Scientist: The target is an ArsR family transcriptional regulator from Acidipropionibacterium acidipropionici: MSDAKGTPSDDDLVFKALASPVRRQILDLLKESPRTTGEVCAKVQGLDRTTVLQHLRVLERAGIVNGDKVGRQRRLTLAPLPIKRIYDRWIGDYARAAVDLLESLGQ

The starting nanobody, numbered sequentially, is: EVKLVESGGGLVQPGGSLRLSCAASGSSFSDLWVGWYRQTPGKQRDLVADIDDRGIPKYGDSVKGRFTISRDNTKNTVYLQMNSLKPEDTAVYYCYGATDRGRIYWGQGTQVTVSS

Backbone model:
């Protein structure tokens, strides 16, 4: 009865998803526009289709890529909200603390 | 749910040919991406060839020009025609199928041995 929105494992999934150059490349492609699974595979050169599918599954499990059926194809879109939650909780807070520390130095 | 069963492996002399088959059951085959990986002992699986739901093939560099992948959606089967076989092609060949949601299914593997 103690679960809040977002658990440590949810944050861990997002951090894991972001800790790959290939997955960050995929996110940049989806930031430009929605794409089908096949289009992502074609644009991520040098990797097997199965490897790209595994990366996409990691991104989807982390909630930062959504897939919807449009006709016969599955269309992938960027879902940035979990990244914003990481920024707010783990990056923005620490950046604010660093600014506060700098303002207090030598004083 | 998808089940994949390979057949057609065996022993063949260098320069020979084999045709592998992989029959799929349990799901709509025409929507799957299907293909073949191979593995030698102590090494990771390498892509041999695959073919997507639109029939567009892709080949590993070492087999391009010698192997041909095809699919027959009426028989729920993917085929690998292997010509001009070399000892280096000796491996266990695994069929795979992937859904558009990224779920990947593997067959049990079939041994191909190219030896004099």

Colleague: All structures and binding effects here are model predictions, so experiments might show something different.

Scientist: Is binding preserved, improved or reduced following p.Arg101Tyr/p.Arg103Lys in the binder?

Colleague: It is predicted to be preserved. In CDR3, Tyr101 keeps the contact with target Arg74 without a like charge, while Lys103 makes no lasting contact where Arg103 sat near target Arg57. Easing these repulsions brings no clear gain, so the starting design remains the template for further mutations.

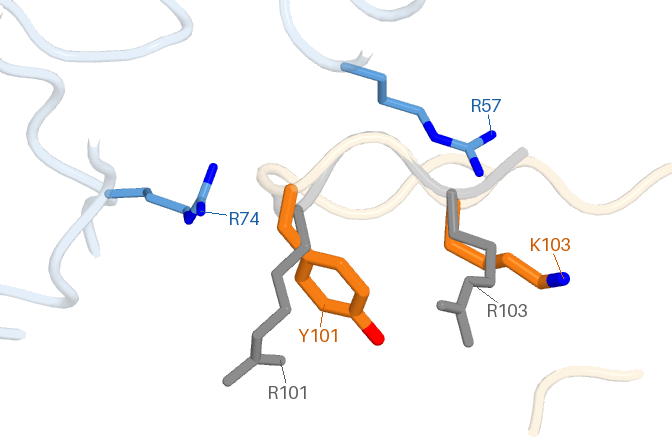
Close-up of p.Arg101Tyr/p.Arg103Lys, with old side chains gray, new ones orange, and target Arg57 and Arg74 blue. Here and below, any dashes link polar atoms that lie close in one sampled model; the text counts only contacts that most of the models share.

Scientist: Does p.Arg54Ile/p.Pro57Ile/p.Arg101Tyr make the binder less effective?

Colleague: Yes, far less in the prediction, with no reliable placement on the target. In CDR2, Arg54 and Pro57 only graze target Gln73 and Arg49, respectively. Contacts explain little here, though proline's rigidity may support the loop.

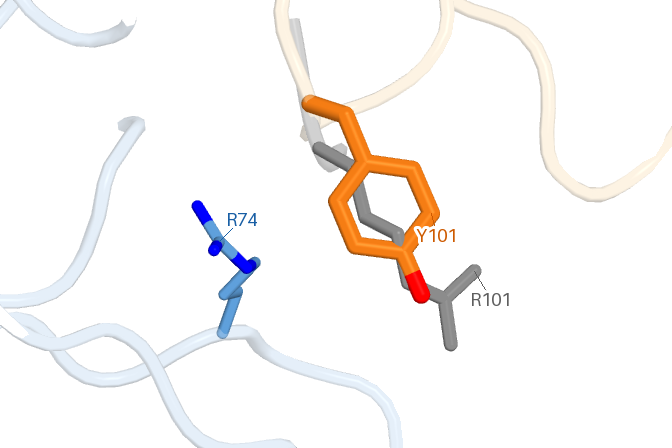
Close-up of p.Arg101Tyr with target Arg74.

Scientist: Could you say whether the binder attaches better after p.Asp50Thr/p.Ala98Phe/p.Arg101Met?

Colleague: No, it is expected to attach far less well, and its position is uncertain. Threonine cannot keep binder Asp50's salt bridge to target Arg49, and phenylalanine may crowd target Leu53, which Ala98 just brushes. Neither effect is isolated.

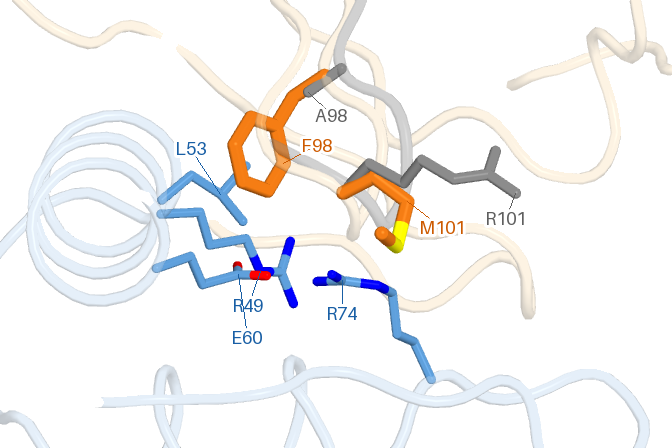
Mutations p.Ala98Phe/p.Arg101Met laid onto the template's pose, with target Arg49, Leu53, Glu60 and Arg74.

Scientist: Does the p.Arg54Tyr/p.Asp100Tyr/p.Gly102Pro mutant gain or lose affinity?

Colleague: It loses much of its predicted affinity and finds no convincing fit. Binder Asp100's salt bridge to target Lys69 is removed, and proline may distort CDR3 where Gly102 skims target Leu53 and Arg57.

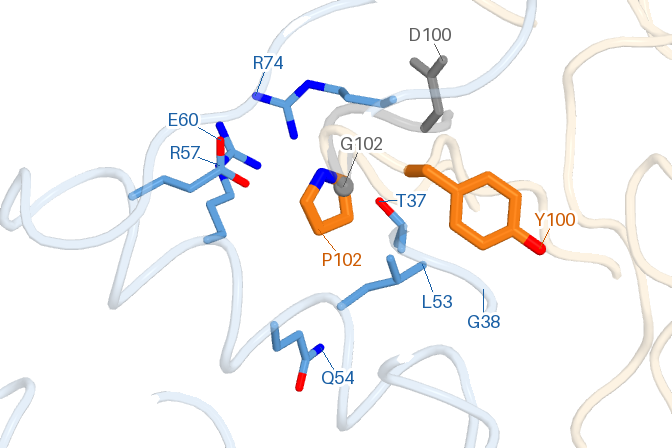
Mutations p.Asp100Tyr/p.Gly102Pro laid onto the template's pose, with target residues including Leu53, Arg57 and Arg74.

Scientist: Is binding preserved, improved or reduced with p.Trp33Glu/p.Asp52Gln/p.Lys58Glu?

Colleague: Greatly reduced, by prediction, leaving no trustworthy complex. In CDR1, Trp33 lies against target Thr37, Gly38, Cys41, Arg49 and Leu53, a patch that a smaller, charged glutamate probably cannot cover. Neutral Gln52 also gives up a salt bridge to target Arg49.

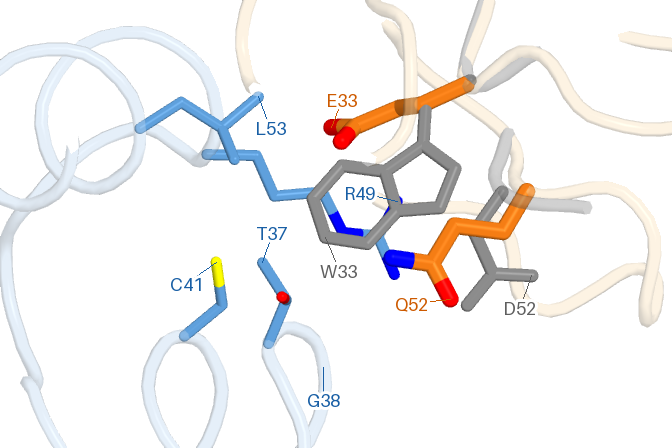
Mutations p.Trp33Glu/p.Asp52Gln laid onto the template's pose, with target Thr37, Gly38, Cys41, Arg49 and Leu53.

Scientist: Does p.Arg103Tyr/p.Ile104Tyr render the binder less effective?

Colleague: Yes, it is modelled as far less effective, with no settled placement. Binder Ile104 fits against target Thr50 and Gln54. Two bulky rings may suit that helix poorly, even with the positive charge near target Arg57 gone.

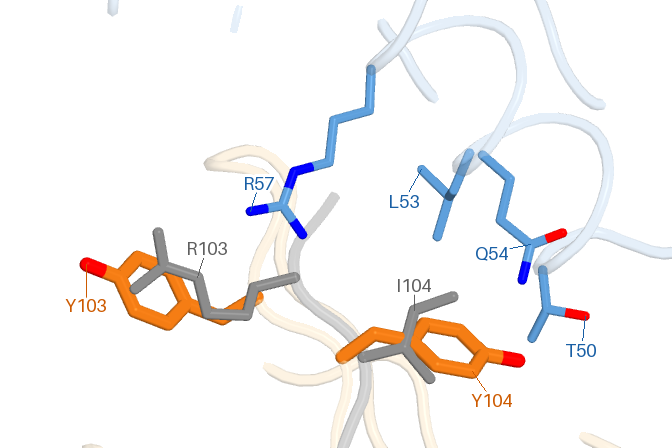
Mutations p.Arg103Tyr/p.Ile104Tyr laid onto the template's pose, with target Thr50, Leu53, Gln54 and Arg57.

Scientist: Does it attach better after p.Ile56Val/p.Tyr96Phe/p.Gly102Arg?

Colleague: No, computed attachment is far weaker and the geometry unresolved. Binder Ile56 bonds to target Arg49 through its backbone, and Tyr96 rests on target Thr50. Both change conservatively, so I suspect the large, positive Arg102 introduced near target Arg57.

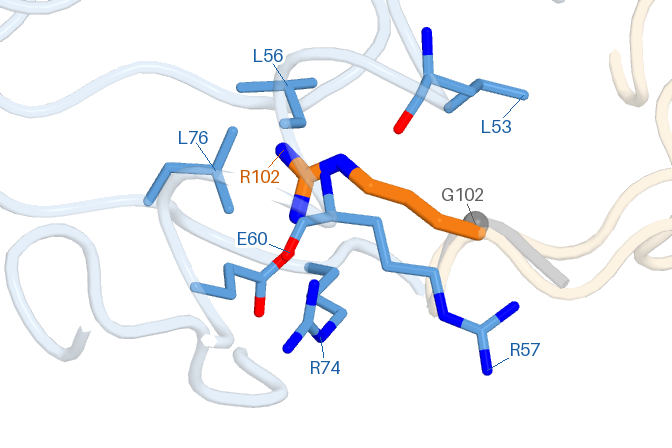
Mutation p.Gly102Arg laid onto the template's pose, with target residues including Leu53, Arg57 and Glu60.

Scientist: Does p.Asp31Gln/p.Asp53Asn/p.Arg101Asp gain or lose affinity?

Colleague: It gains predicted affinity and becomes the template. Binder positions 31 and 53 hardly engaged before. Now Gln31 hydrogen-bonds to target Lys69, and Asn53 to target Arg72. Asp101 replaces a like charge against target Arg74, and its backbone bonds to target Arg57. Any of the three could contribute.

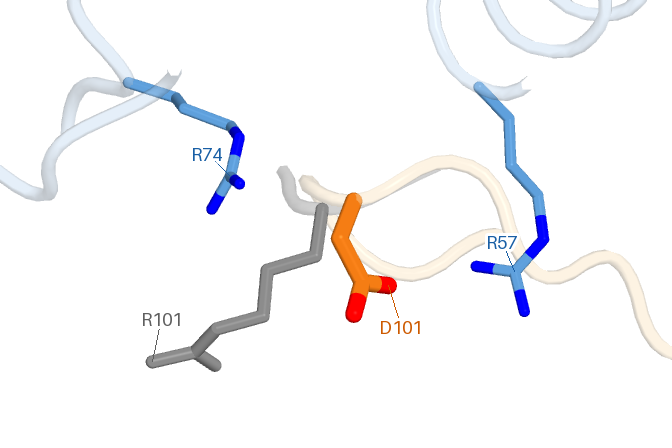
Close-up of p.Arg101Asp with target Arg57 and Arg74.

Scientist: Is binding preserved, improved or reduced following p.Asp101Tyr/p.Gly102Ala?

Colleague: Sharply reduced in the model, with no dependable new contacts. The binder loses an acid beside target Arg74, but Tyr101 was tolerated earlier. That points to Gly102, where even a methyl group may crowd target Leu53 and Arg57 or restrict the loop.

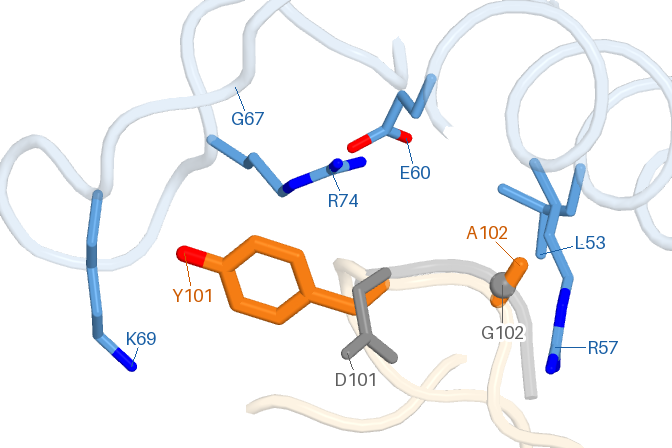
Close-up of p.Asp101Tyr/p.Gly102Ala with target residues including Leu53, Arg57 and Arg74.

Scientist: Does p.Asp52Gln/p.Gly102Pro/p.Arg103Thr make it less effective?

Colleague: Yes, it is predicted to be less effective, and it sits differently. Binder residue 52 trades its salt bridge with target Arg49 for a hydrogen bond to target Arg61. Pro102 meets target Thr51, Gln54 and His55, while residue 103 loses contact with target Arg57.

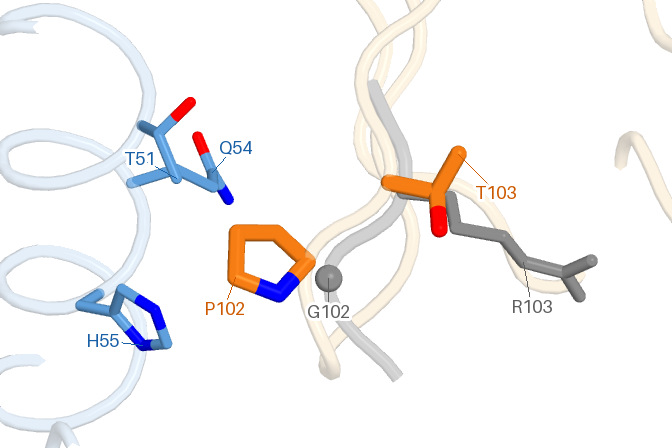
Mutations p.Gly102Pro/p.Arg103Thr with target Thr51, Gln54 and His55, the template laid onto the new pose.

Scientist: Could you say whether p.Asp50Glu/p.Ile56Arg/p.Tyr96Trp attaches better?

Colleague: No, it is expected to attach far less well, with no clear orientation. Glu50 keeps its charge but may be too long for the bridge to target Arg49, while Arg56 adds a positive charge nearby. Trp96 may also crowd target Thr50.

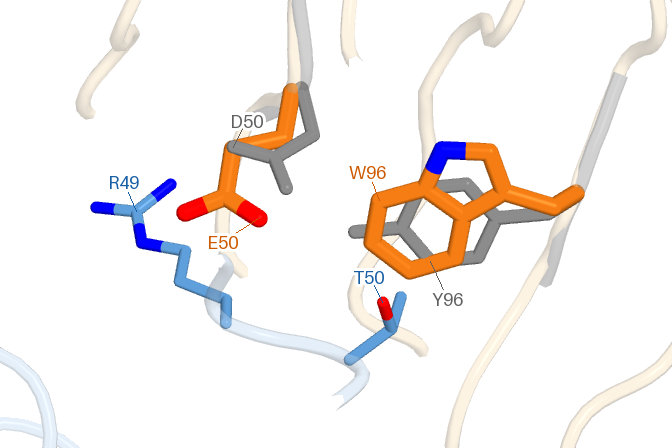
Mutations p.Asp50Glu/p.Tyr96Trp laid onto the template's pose, with target Arg49 and Thr50.

Scientist: Does the p.Asn53Thr/p.Pro57Val mutant gain or lose affinity?

Colleague: Computed affinity falls steeply, and no credible complex emerges. Threonine may not reproduce binder Asn53's hydrogen bonds with target Arg72. However, Pro57 is replaced again, so altered loop shape is also plausible.

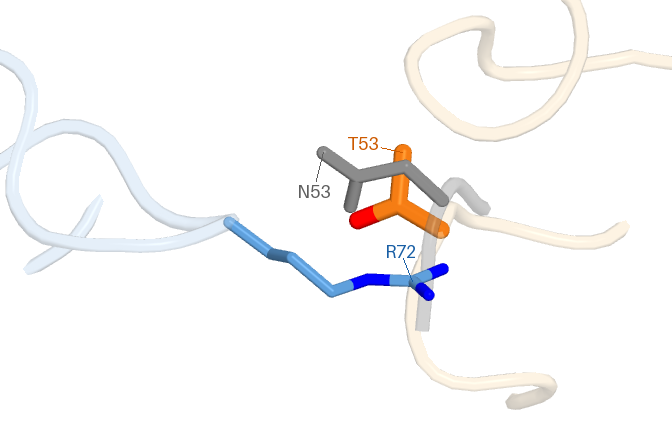
Close-up of p.Asn53Thr with target Arg72.

Scientist: Is binding preserved, improved or reduced with p.Arg54Ile/p.Asp100Glu/p.Asp101Tyr?

Colleague: Improved, the model predicts, so this becomes the template. Ile54 lies against target Arg72 and Gln73, whereas Arg54 leaned only on Gln73. Glu100 and Tyr101 stay against target Arg74, although the salt bridge to target Lys69 goes, as does some packing on target Arg49 and Arg57. An uncharged residue beside Arg72 may help offset those losses.

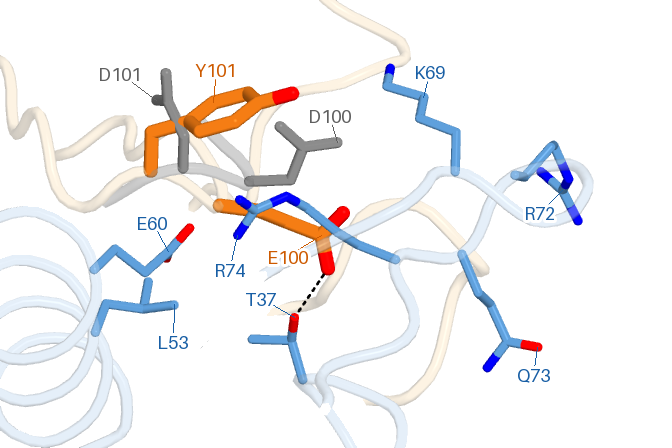
Close-up of p.Asp100Glu/p.Asp101Tyr with target residues including Lys69, Arg72, Gln73 and Arg74.

Scientist: Does p.Ile51Thr/p.Arg103Asp render the binder less effective?

Colleague: No, more effective by prediction, and both mutations join the template. Asp103 turns a like-charge encounter with target Arg57 into a salt bridge, and binder Glu100 gains a hydrogen bond to target Arg74's backbone. Binder residue 51 scarcely reaches target Arg49 either way, so the charge reversal is the likelier cause, though it is not isolated.

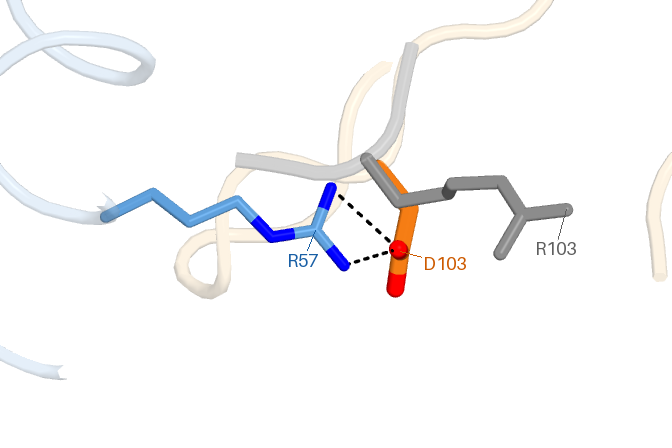
Close-up of p.Arg103Asp with target Arg57.

Scientist: Does it attach better after p.Asn53Ser/p.Glu100Asp/p.Tyr101Asp?

Colleague: No, modelled attachment is far poorer, without a reliable fit. Shortening binder Glu100 may break its hydrogen bonds to target Thr37 and Arg74. Yet an earlier template carried both aspartates, which casts suspicion on losing Asn53's bonding to target Arg72.

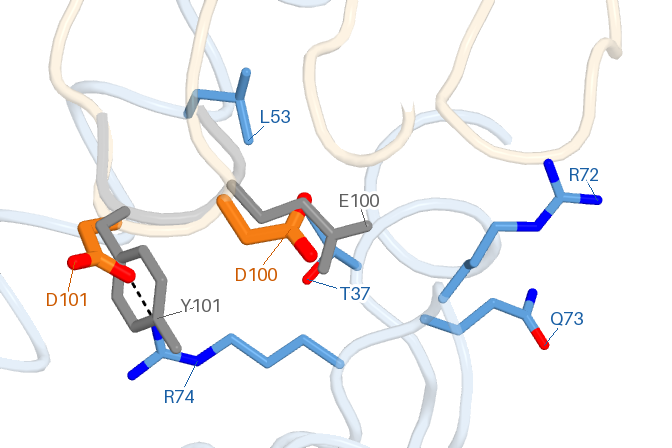
Close-up of p.Glu100Asp/p.Tyr101Asp with target residues including Thr37, Arg72 and Arg74.

Scientist: Does p.Asp50Glu/p.Asp52Leu/p.Thr99Lys gain or lose affinity?

Colleague: It loses a great deal of predicted affinity and cannot be placed with confidence. Both binder aspartates form salt bridges with target Arg49, so lengthening one and making the other hydrophobic probably disrupts that pairing. Lys99 also brings a charge near target Leu53.

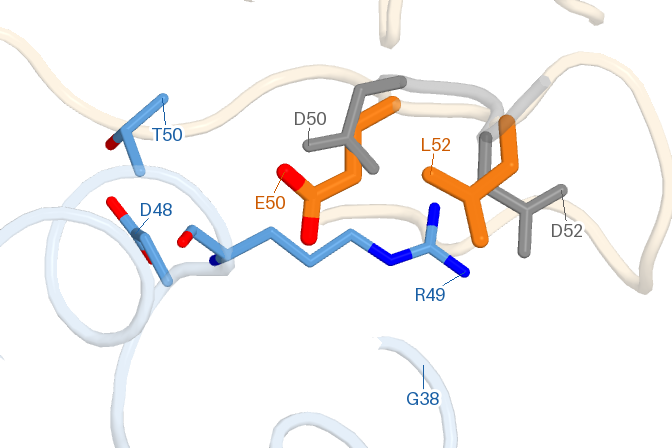
Mutations p.Asp50Glu/p.Asp52Leu laid onto the template's pose, with target Gly38, Asp48, Arg49 and Thr50.

Scientist: Which design is best overall?

Colleague: The one carrying p.Asp31Gln/p.Ile51Thr/p.Asp53Asn/p.Arg54Ile/p.Asp100Glu/p.Arg101Tyr/p.Arg103Asp. It is predicted to bind far better than the start, with a confidently modelled interface: EVKLVESGGGLVQPGGSLRLSCAASGSSFSQLWVGWYRQTPGKQRDLVADTDNIGIPKYGDSVKGRFTISRDNTKNTVYLQMNSLKPEDTAVYYCYGATEYGDIYWGQGTQVTVSS

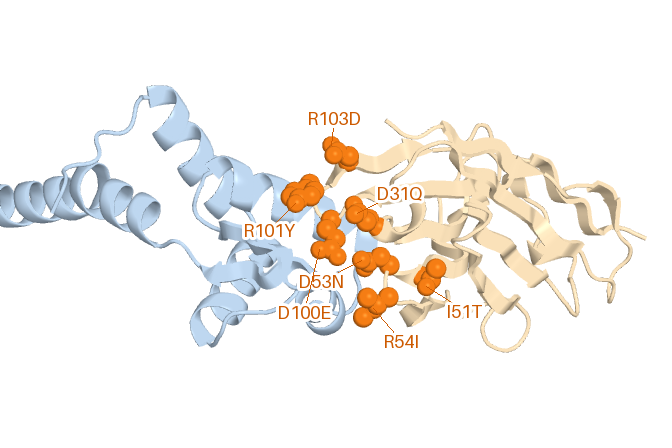
The whole final complex, with the target pale blue, the binder pale orange and side chains that differ from the start as orange spheres.

Scientist: What does this target want from a binder?

Colleague: The predictions favor acids facing its arginines: binder Asp50 and Asp52 at target Arg49, and Asp103 at target Arg57. They favor Trp33's broad ring over the patch around target Cys41 and Leu53, with binder Tyr37, Tyr96 and Ile104 surrounding target Thr50. Along target Arg72 to Arg74, they favor hydrogen bonds from binder Asn53 and Glu100 and packing from Ile54 and Tyr101, though position 101 accepts several side chains.

They argue against positive charges facing those arginines, disturbing the Asp50 and Asp52 pair, or replacing binder Pro57 or Gly102, which probably shape their loops. Every mutant combines changes, so each single-position preference remains an inference.